Mutations at the interface of a nanobody with a translation elongation factor-like protein

The starting design was a nanobody (VHH) that sat against loops and strands of its target, a translation elongation factor-like protein from a Nitrospinota bacterium. All structures and changes in binding were predicted by computer, not measured at the bench.

Target sequence: MGENFIGRVIHYFPRVGVAGIELEGPLATGSRIHISGYTTDLDQIVDSMEVENKSIECASSGDRVAIRVEDRVRENDAIYLVTEKELTAA

Starting nanobody: QVQLQESGGGLVQAGGSLRLSCAASGSIGIIHAMGWYRQAPGKQREFVAISVRSQIKYAGSVKGRFTISRDNAKNTVYLQMNSLEPEDTAVYYCNVIDNGYAYWGQGTQVTVSA

Modelled complex:
Amino acid sequence: MGENFIGRVIHYFPRVGVAGIELEGPLATGSRIHISGYTTDLDQIVDSMEVENKSIECASSGDRVAIRVEDRVRENDAIYLVTEKELTAA
Amino acid sequence: QVQLQESGGGLVQAGGSLRLSCAASGSIGIIHAMGWYRQAPGKQREFVAISVRSQIKYAGSVKGRFTISRDNAKNTVYLQMNSLEPEDTAVYYCNVIDNGYAYWGQGTQVTVSA
């Protein structure tokens, strides 16, 4: 029960440190996410989301949004919502 | 840590209404979001509604029929479900984001008979 898949990176904008993502589940600002891929292992809080350069606080399945990322990510990296860890197990 | 208690499920005829409640307790920090998911037999858990600060979002299949609301003083989220259909039959789960971590309730059964 540690992580729930909620989407994938569709593009990374290195100059501004932003990832375009496509969601398959809901995402709210303030959530902890884990972005995972062959070269990616990034754990962070989503401190902002944008659609068409306008701030939003929540998005859901089917939405494409921009989030600030603390490090490089790559296209098709998986995005997980981090849940409370159970003692010793999921 | 945060504990969640759902209530309000039950059996109702099509066209009827139910109101679900979910109260958060325990070591509560800053709750950023509260919401609802559901899981029907043989299907994956799906999004229903979420409230983030002042913004609210609904799944398309429930928009116009369901209303989410919060009582921040009680750390409680509600789901008013109107015009219920047999396809709304599922276990409904409360979800809370507290200090960045997602918490889930044990679920409450909603059954809508034809």

Numbering ran sequentially along each chain, without an antibody scheme. In the binder's CDR2, I50, V52, R53 and Q55 gathered around target E57 and C58, while R53 and K57 formed salt bridges with target E57 and D63, respectively. CDR3 made backbone hydrogen bonds from G100 to target R32 and from A102 to target V82 and E84. Framework residues Y37 and F47 lay against target P26, and H32 of CDR1 met target G30. Each mutant was made from, and compared with, the best design so far, called the template.

A102->L in CDR3 gave a predicted gain and became the template. Leucine kept alanine's contacts with target L81 and T83 and also reached target N4. The backbone hydrogen bond to target V82 remained while that to E84 was lost, a cost the added packing probably outweighed.

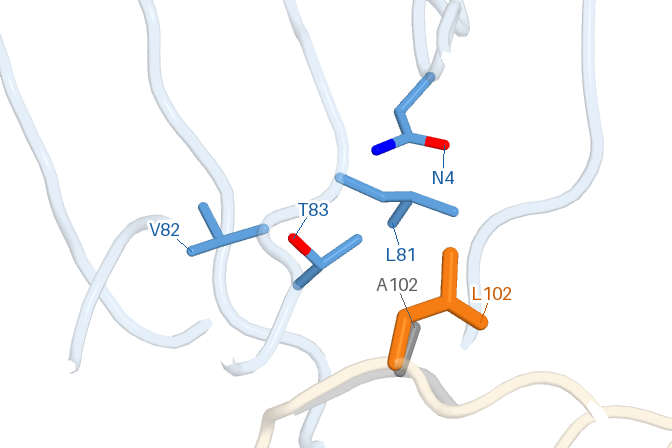
A102->L beside target N4, L81, V82 and T83, with the old side chain gray, the new one orange and target residues blue. The close-ups each come from a single predicted structure, whose polar contacts are dashed; the discussion ignores those that don't recur across predictions.

R53->P + K57->V + L102->M scored far below the template, and the nanobody could not be placed reliably. The mutations removed the positive charges that had paired with target E57 and D63, and proline also constrains the backbone. Either effect, or the more flexible methionine, could have contributed.

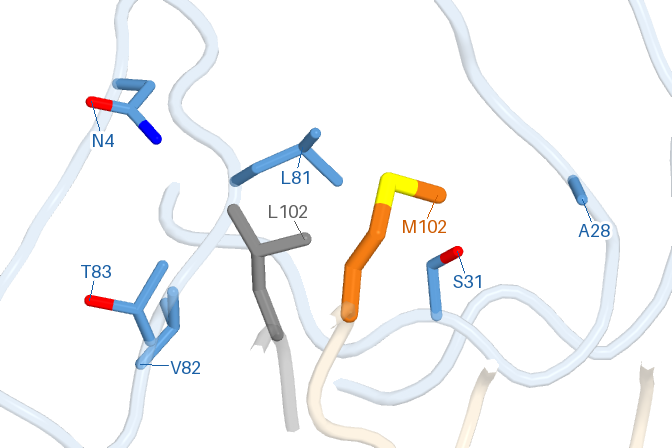
L102->M with target N4, A28, S31, L81, V82 and T83.

Q55->R + L102->Q + Y103->F produced a large predicted loss and left the binding mode uncertain. Binder Q55 had hydrogen-bonded to the backbone of target E57 and C58, and Y103 had rested on target E84. A polar glutamine may have suited target L81 less well than leucine, but the three effects could not be separated.

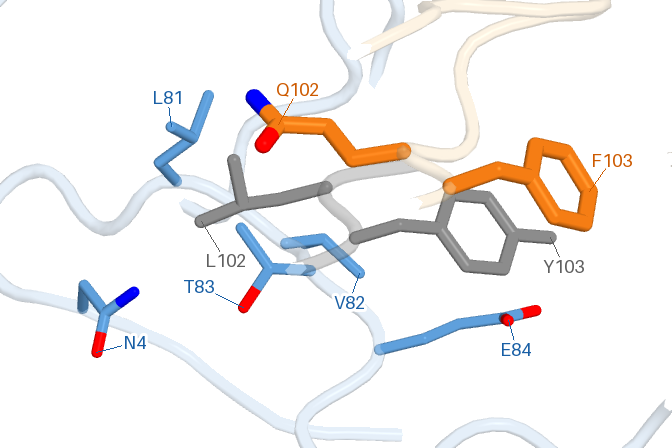
L102->Q and Y103->F near target N4, L81, V82, T83 and E84.

K57->R scored below the template. Lysine had touched target C58 and paired with target D63, whereas the arginine mutant had no dependable placement. Because the charge was conserved, the size or shape of the side chain probably mattered.

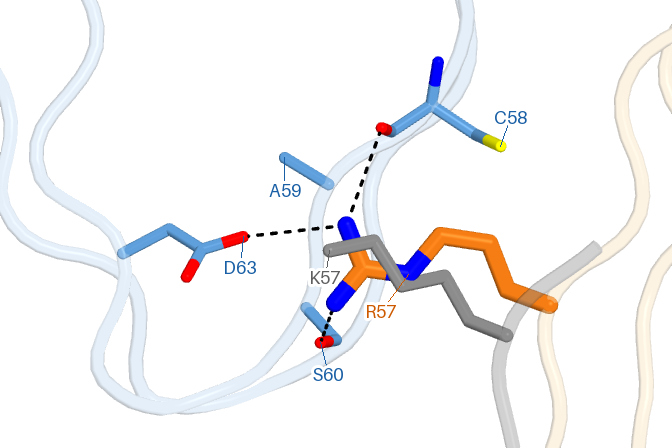
K57->R with target C58, A59, S60 and D63.

I97->S in CDR3 led to a large predicted loss, with no well-defined complex. Isoleucine had only grazed target G30 and S31, so its contacts did not explain the result. Its branched, nonpolar side chain may have helped to shape CDR3.

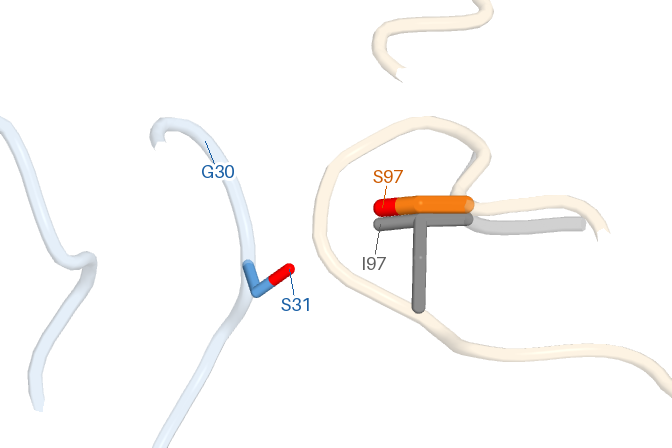
I97->S beside target G30 and S31.

V52->I + R53->K + S54->Y scored far below the template and found no settled position on the target. Binder V52 had fitted against target A28, E57 and C58, R53 had paired with target E57, and S54 had brushed that same glutamate. Added bulk at 52 or 54 may have crowded this loop.

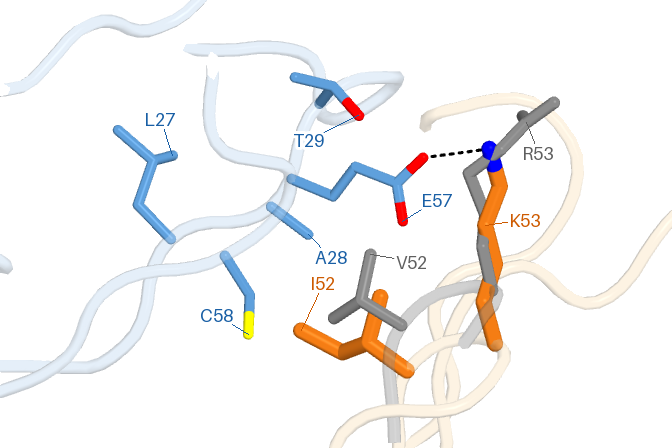
V52->I and R53->K near target L27, A28, T29, E57 and C58.

Y103->V scored above the template and was carried forward. Tyrosine had leaned on target E84, but valine made no consistent target contact in this mutant. Elsewhere, binder I50 gained packing against target P26, so the benefit may have come from a small shift in how the nanobody sat.

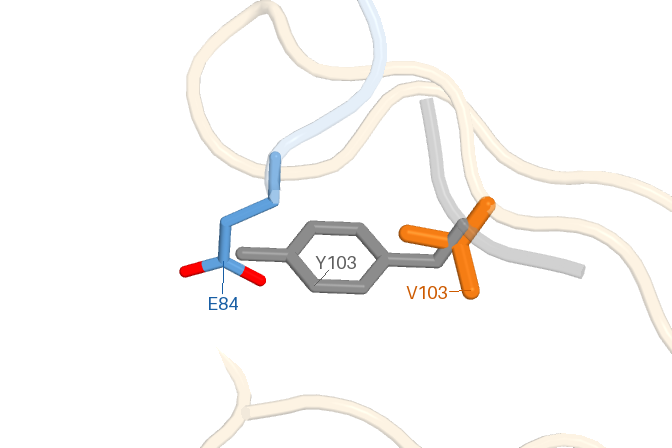
Y103->V beside target E84.

V52->A + R53->K + Q55->E brought a predicted gain, and all three mutations entered the template. Alanine gave up target A28 but stayed against E57 and C58, and the salt bridge from binder position 53 disappeared. The backbones of binder K53, S54 and E55 now hydrogen-bonded to target E57, as did the S54 side chain. E55 kept glutamine's bonds to the target backbone despite the nearby like charge. A smaller residue at 52 may have let CDR2 close around the target glutamate, although no mutant isolated that effect.

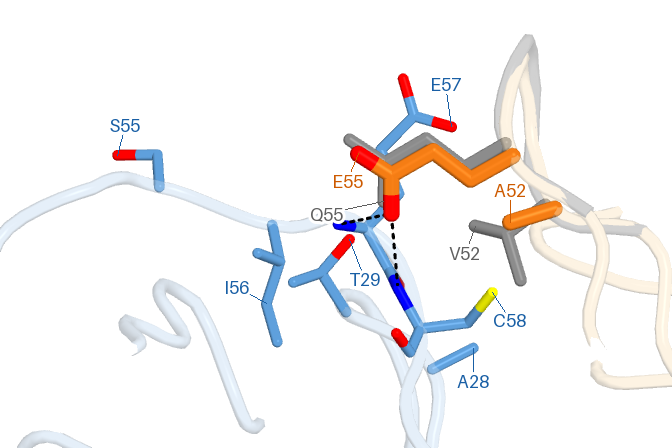
Q55->E and V52->A with target A28, T29, S55, I56, E57 and C58.

K53->Y caused a large predicted loss. Tyrosine lay against target E57 but lost the backbone hydrogen bond to it, and binder A52 also lost touch with that residue. New contact between binder K57 and target S60 did not compensate, suggesting that the ring disturbed the fit of CDR2.

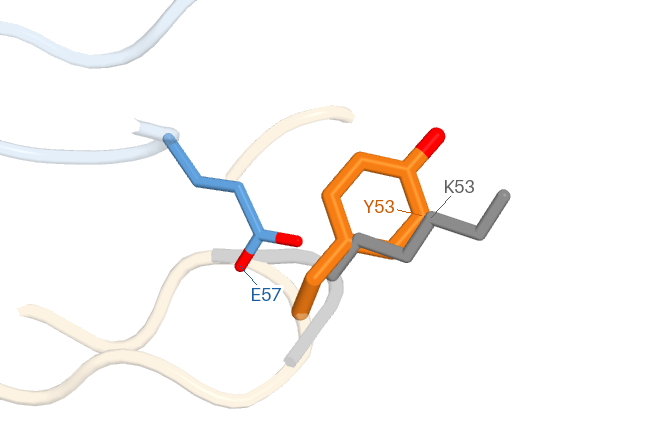
K53->Y beside target E57.

H32->L + S54->E + Y101->V scored above the template and replaced it. Leucine met target G30 as histidine had. E54 kept the backbone bond to target E57 but exchanged serine's side-chain bond for a like charge. V101 stayed on target V82 and T83, leaving R32 and E84 and reaching M1. Binder Y37 gained packing on target G25 and a hydrogen bond to S61, and binder I97 gained contact with target P26. Meanwhile, binder F47 and I50 left P26, and E55 lost its bond to the backbone of target C58. The predicted gain may have reflected this wider resettling and could not be assigned to one mutation.

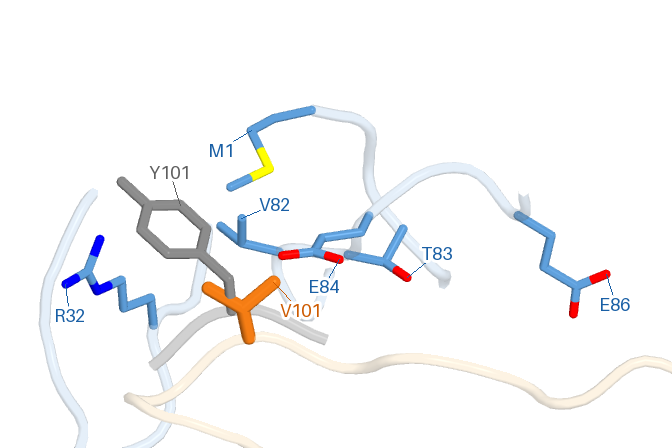
Y101->V with target M1, R32, V82, T83, E84 and E86.

E54->N scored about level with the template, so E54 was retained. Asparagine removed the like charge and added packing and a side-chain hydrogen bond to target E57, while binder E55 regained its bond to target C58. These extra contacts brought no clear benefit, suggesting that the backbone bond shared by serine, glutamate and asparagine mattered more.

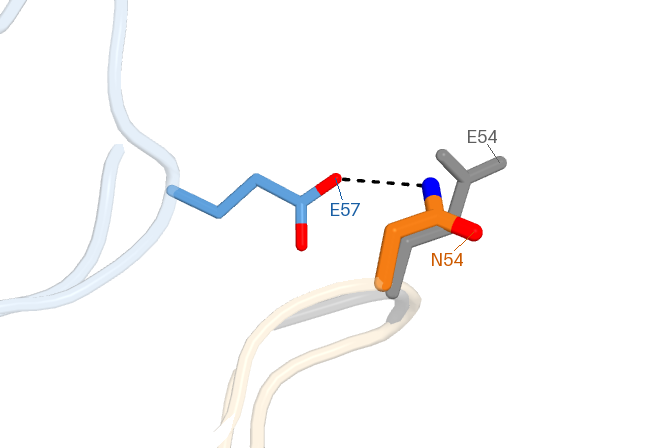
E54->N beside target E57.

With A52->L + K53->H + N95->F, the predicted loss was large. Leucine still touched target E57 and C58, histidine bonded to E57 through its side chain, and phenylalanine turned a glancing contact with target P26 into packing. However, the backbone bonds from binder positions 53 to 55 to target E57 were all lost, possibly because the bulkier residues pushed CDR2 out of position.

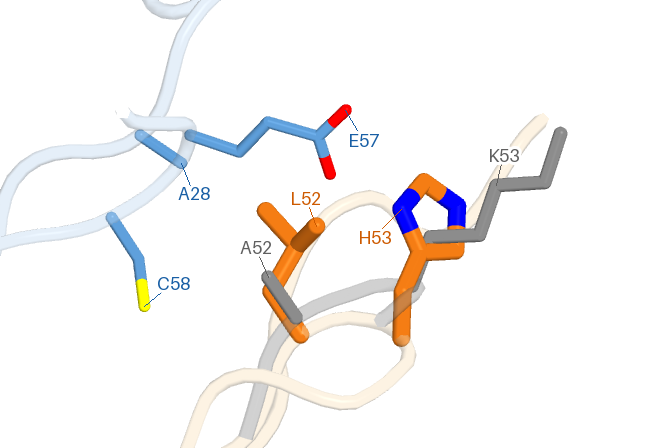
A52->L and K53->H near target A28, E57 and C58.

V101->I left predicted binding essentially unchanged, and the template kept valine. Both side chains contacted target M1, V82 and T83, so the extra carbon apparently added little.

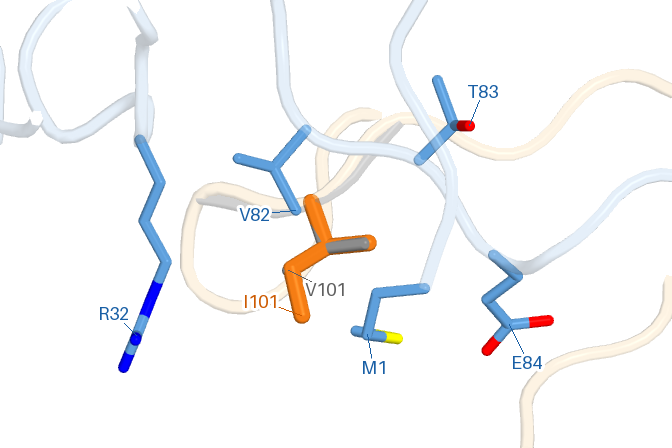
V101->I with target M1, R32, V82, T83 and E84.

A52->K scored far below the template and yielded no trustworthy complex. Alanine had sat against target E57 and C58. Although lysine can pair with glutamate, there was probably too little room here for a long, charged side chain.

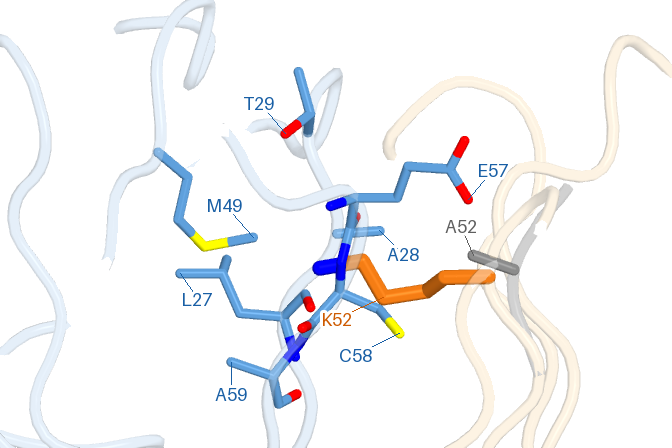
A52->K laid onto the template's pose, with target L27, A28, T29, M49, E57, C58 and A59.

I97->R resulted in a large predicted loss, with the nanobody's position unresolved. In this template, isoleucine nestled against target P26, L27 and L81. Burying a charged group in that nonpolar patch was likely to be costly.

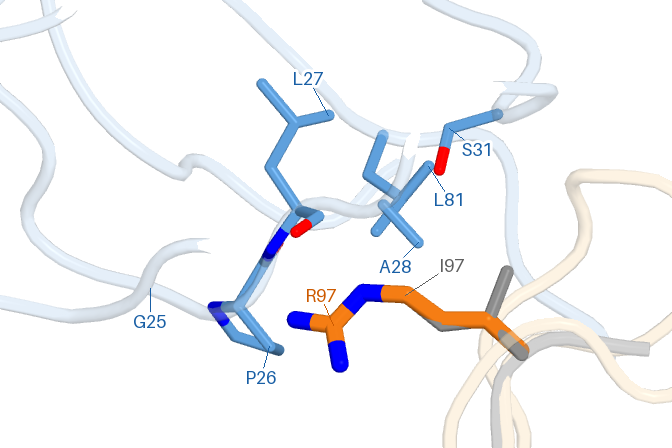
I97->R laid onto the template's pose, with target G25, P26, L27, A28, S31 and L81.

I97->Y also scored far below the template and could not be placed with confidence. The broad, hydroxyl-bearing ring probably fitted the same patch poorly. Together with the serine and arginine mutants, this suggested that both the size and the nonpolar character of isoleucine mattered.

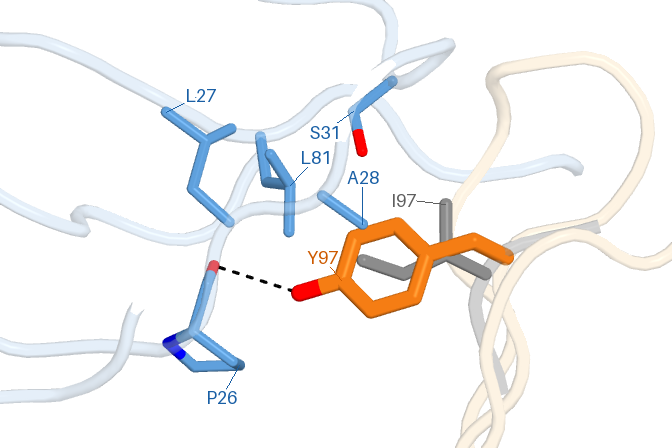
I97->Y with target P26, L27, A28, S31 and L81.

The best design overall carried H32->L + V52->A + R53->K + S54->E + Q55->E + Y101->V + A102->L + Y103->V. It showed a large predicted gain over the start and a confidently modelled interface, in which binder L102 also reached target P26 and binder V103 touched target E84.

Final nanobody: QVQLQESGGGLVQAGGSLRLSCAASGSIGIILAMGWYRQAPGKQREFVAISAKEEIKYAGSVKGRFTISRDNAKNTVYLQMNSLEPEDTAVYYCNVIDNGVLVWGQGTQVTVSA

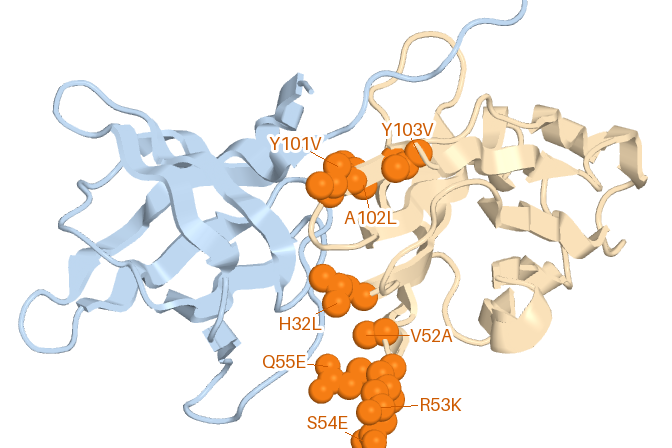
The whole final complex, with the target pale blue, the binder pale orange and the side chains that differ from the start as orange spheres.

Overall, the predictions favored a binder that held two regions of this target. Around target E57 and C58, they favored a small residue at binder position 52 and backbone hydrogen bonds from positions 53 to 55, even with acidic side chains nearby. Lysine was preferred to tyrosine at 53, and to arginine at 57, where it paired with target D63. Around target P26, L27 and L81 to E84, they favored aliphatic CDR3 side chains: isoleucine at 97, valine or isoleucine at 101, leucine at 102 and valine at 103, supported by backbone pairing and framework Y37. They disfavored lysine at 52 and small polar, charged or aromatic replacements at 97. Less certainly, since the evidence came from combined mutations, they also argued against bulky nonpolar residues at 52 and a polar residue at 102.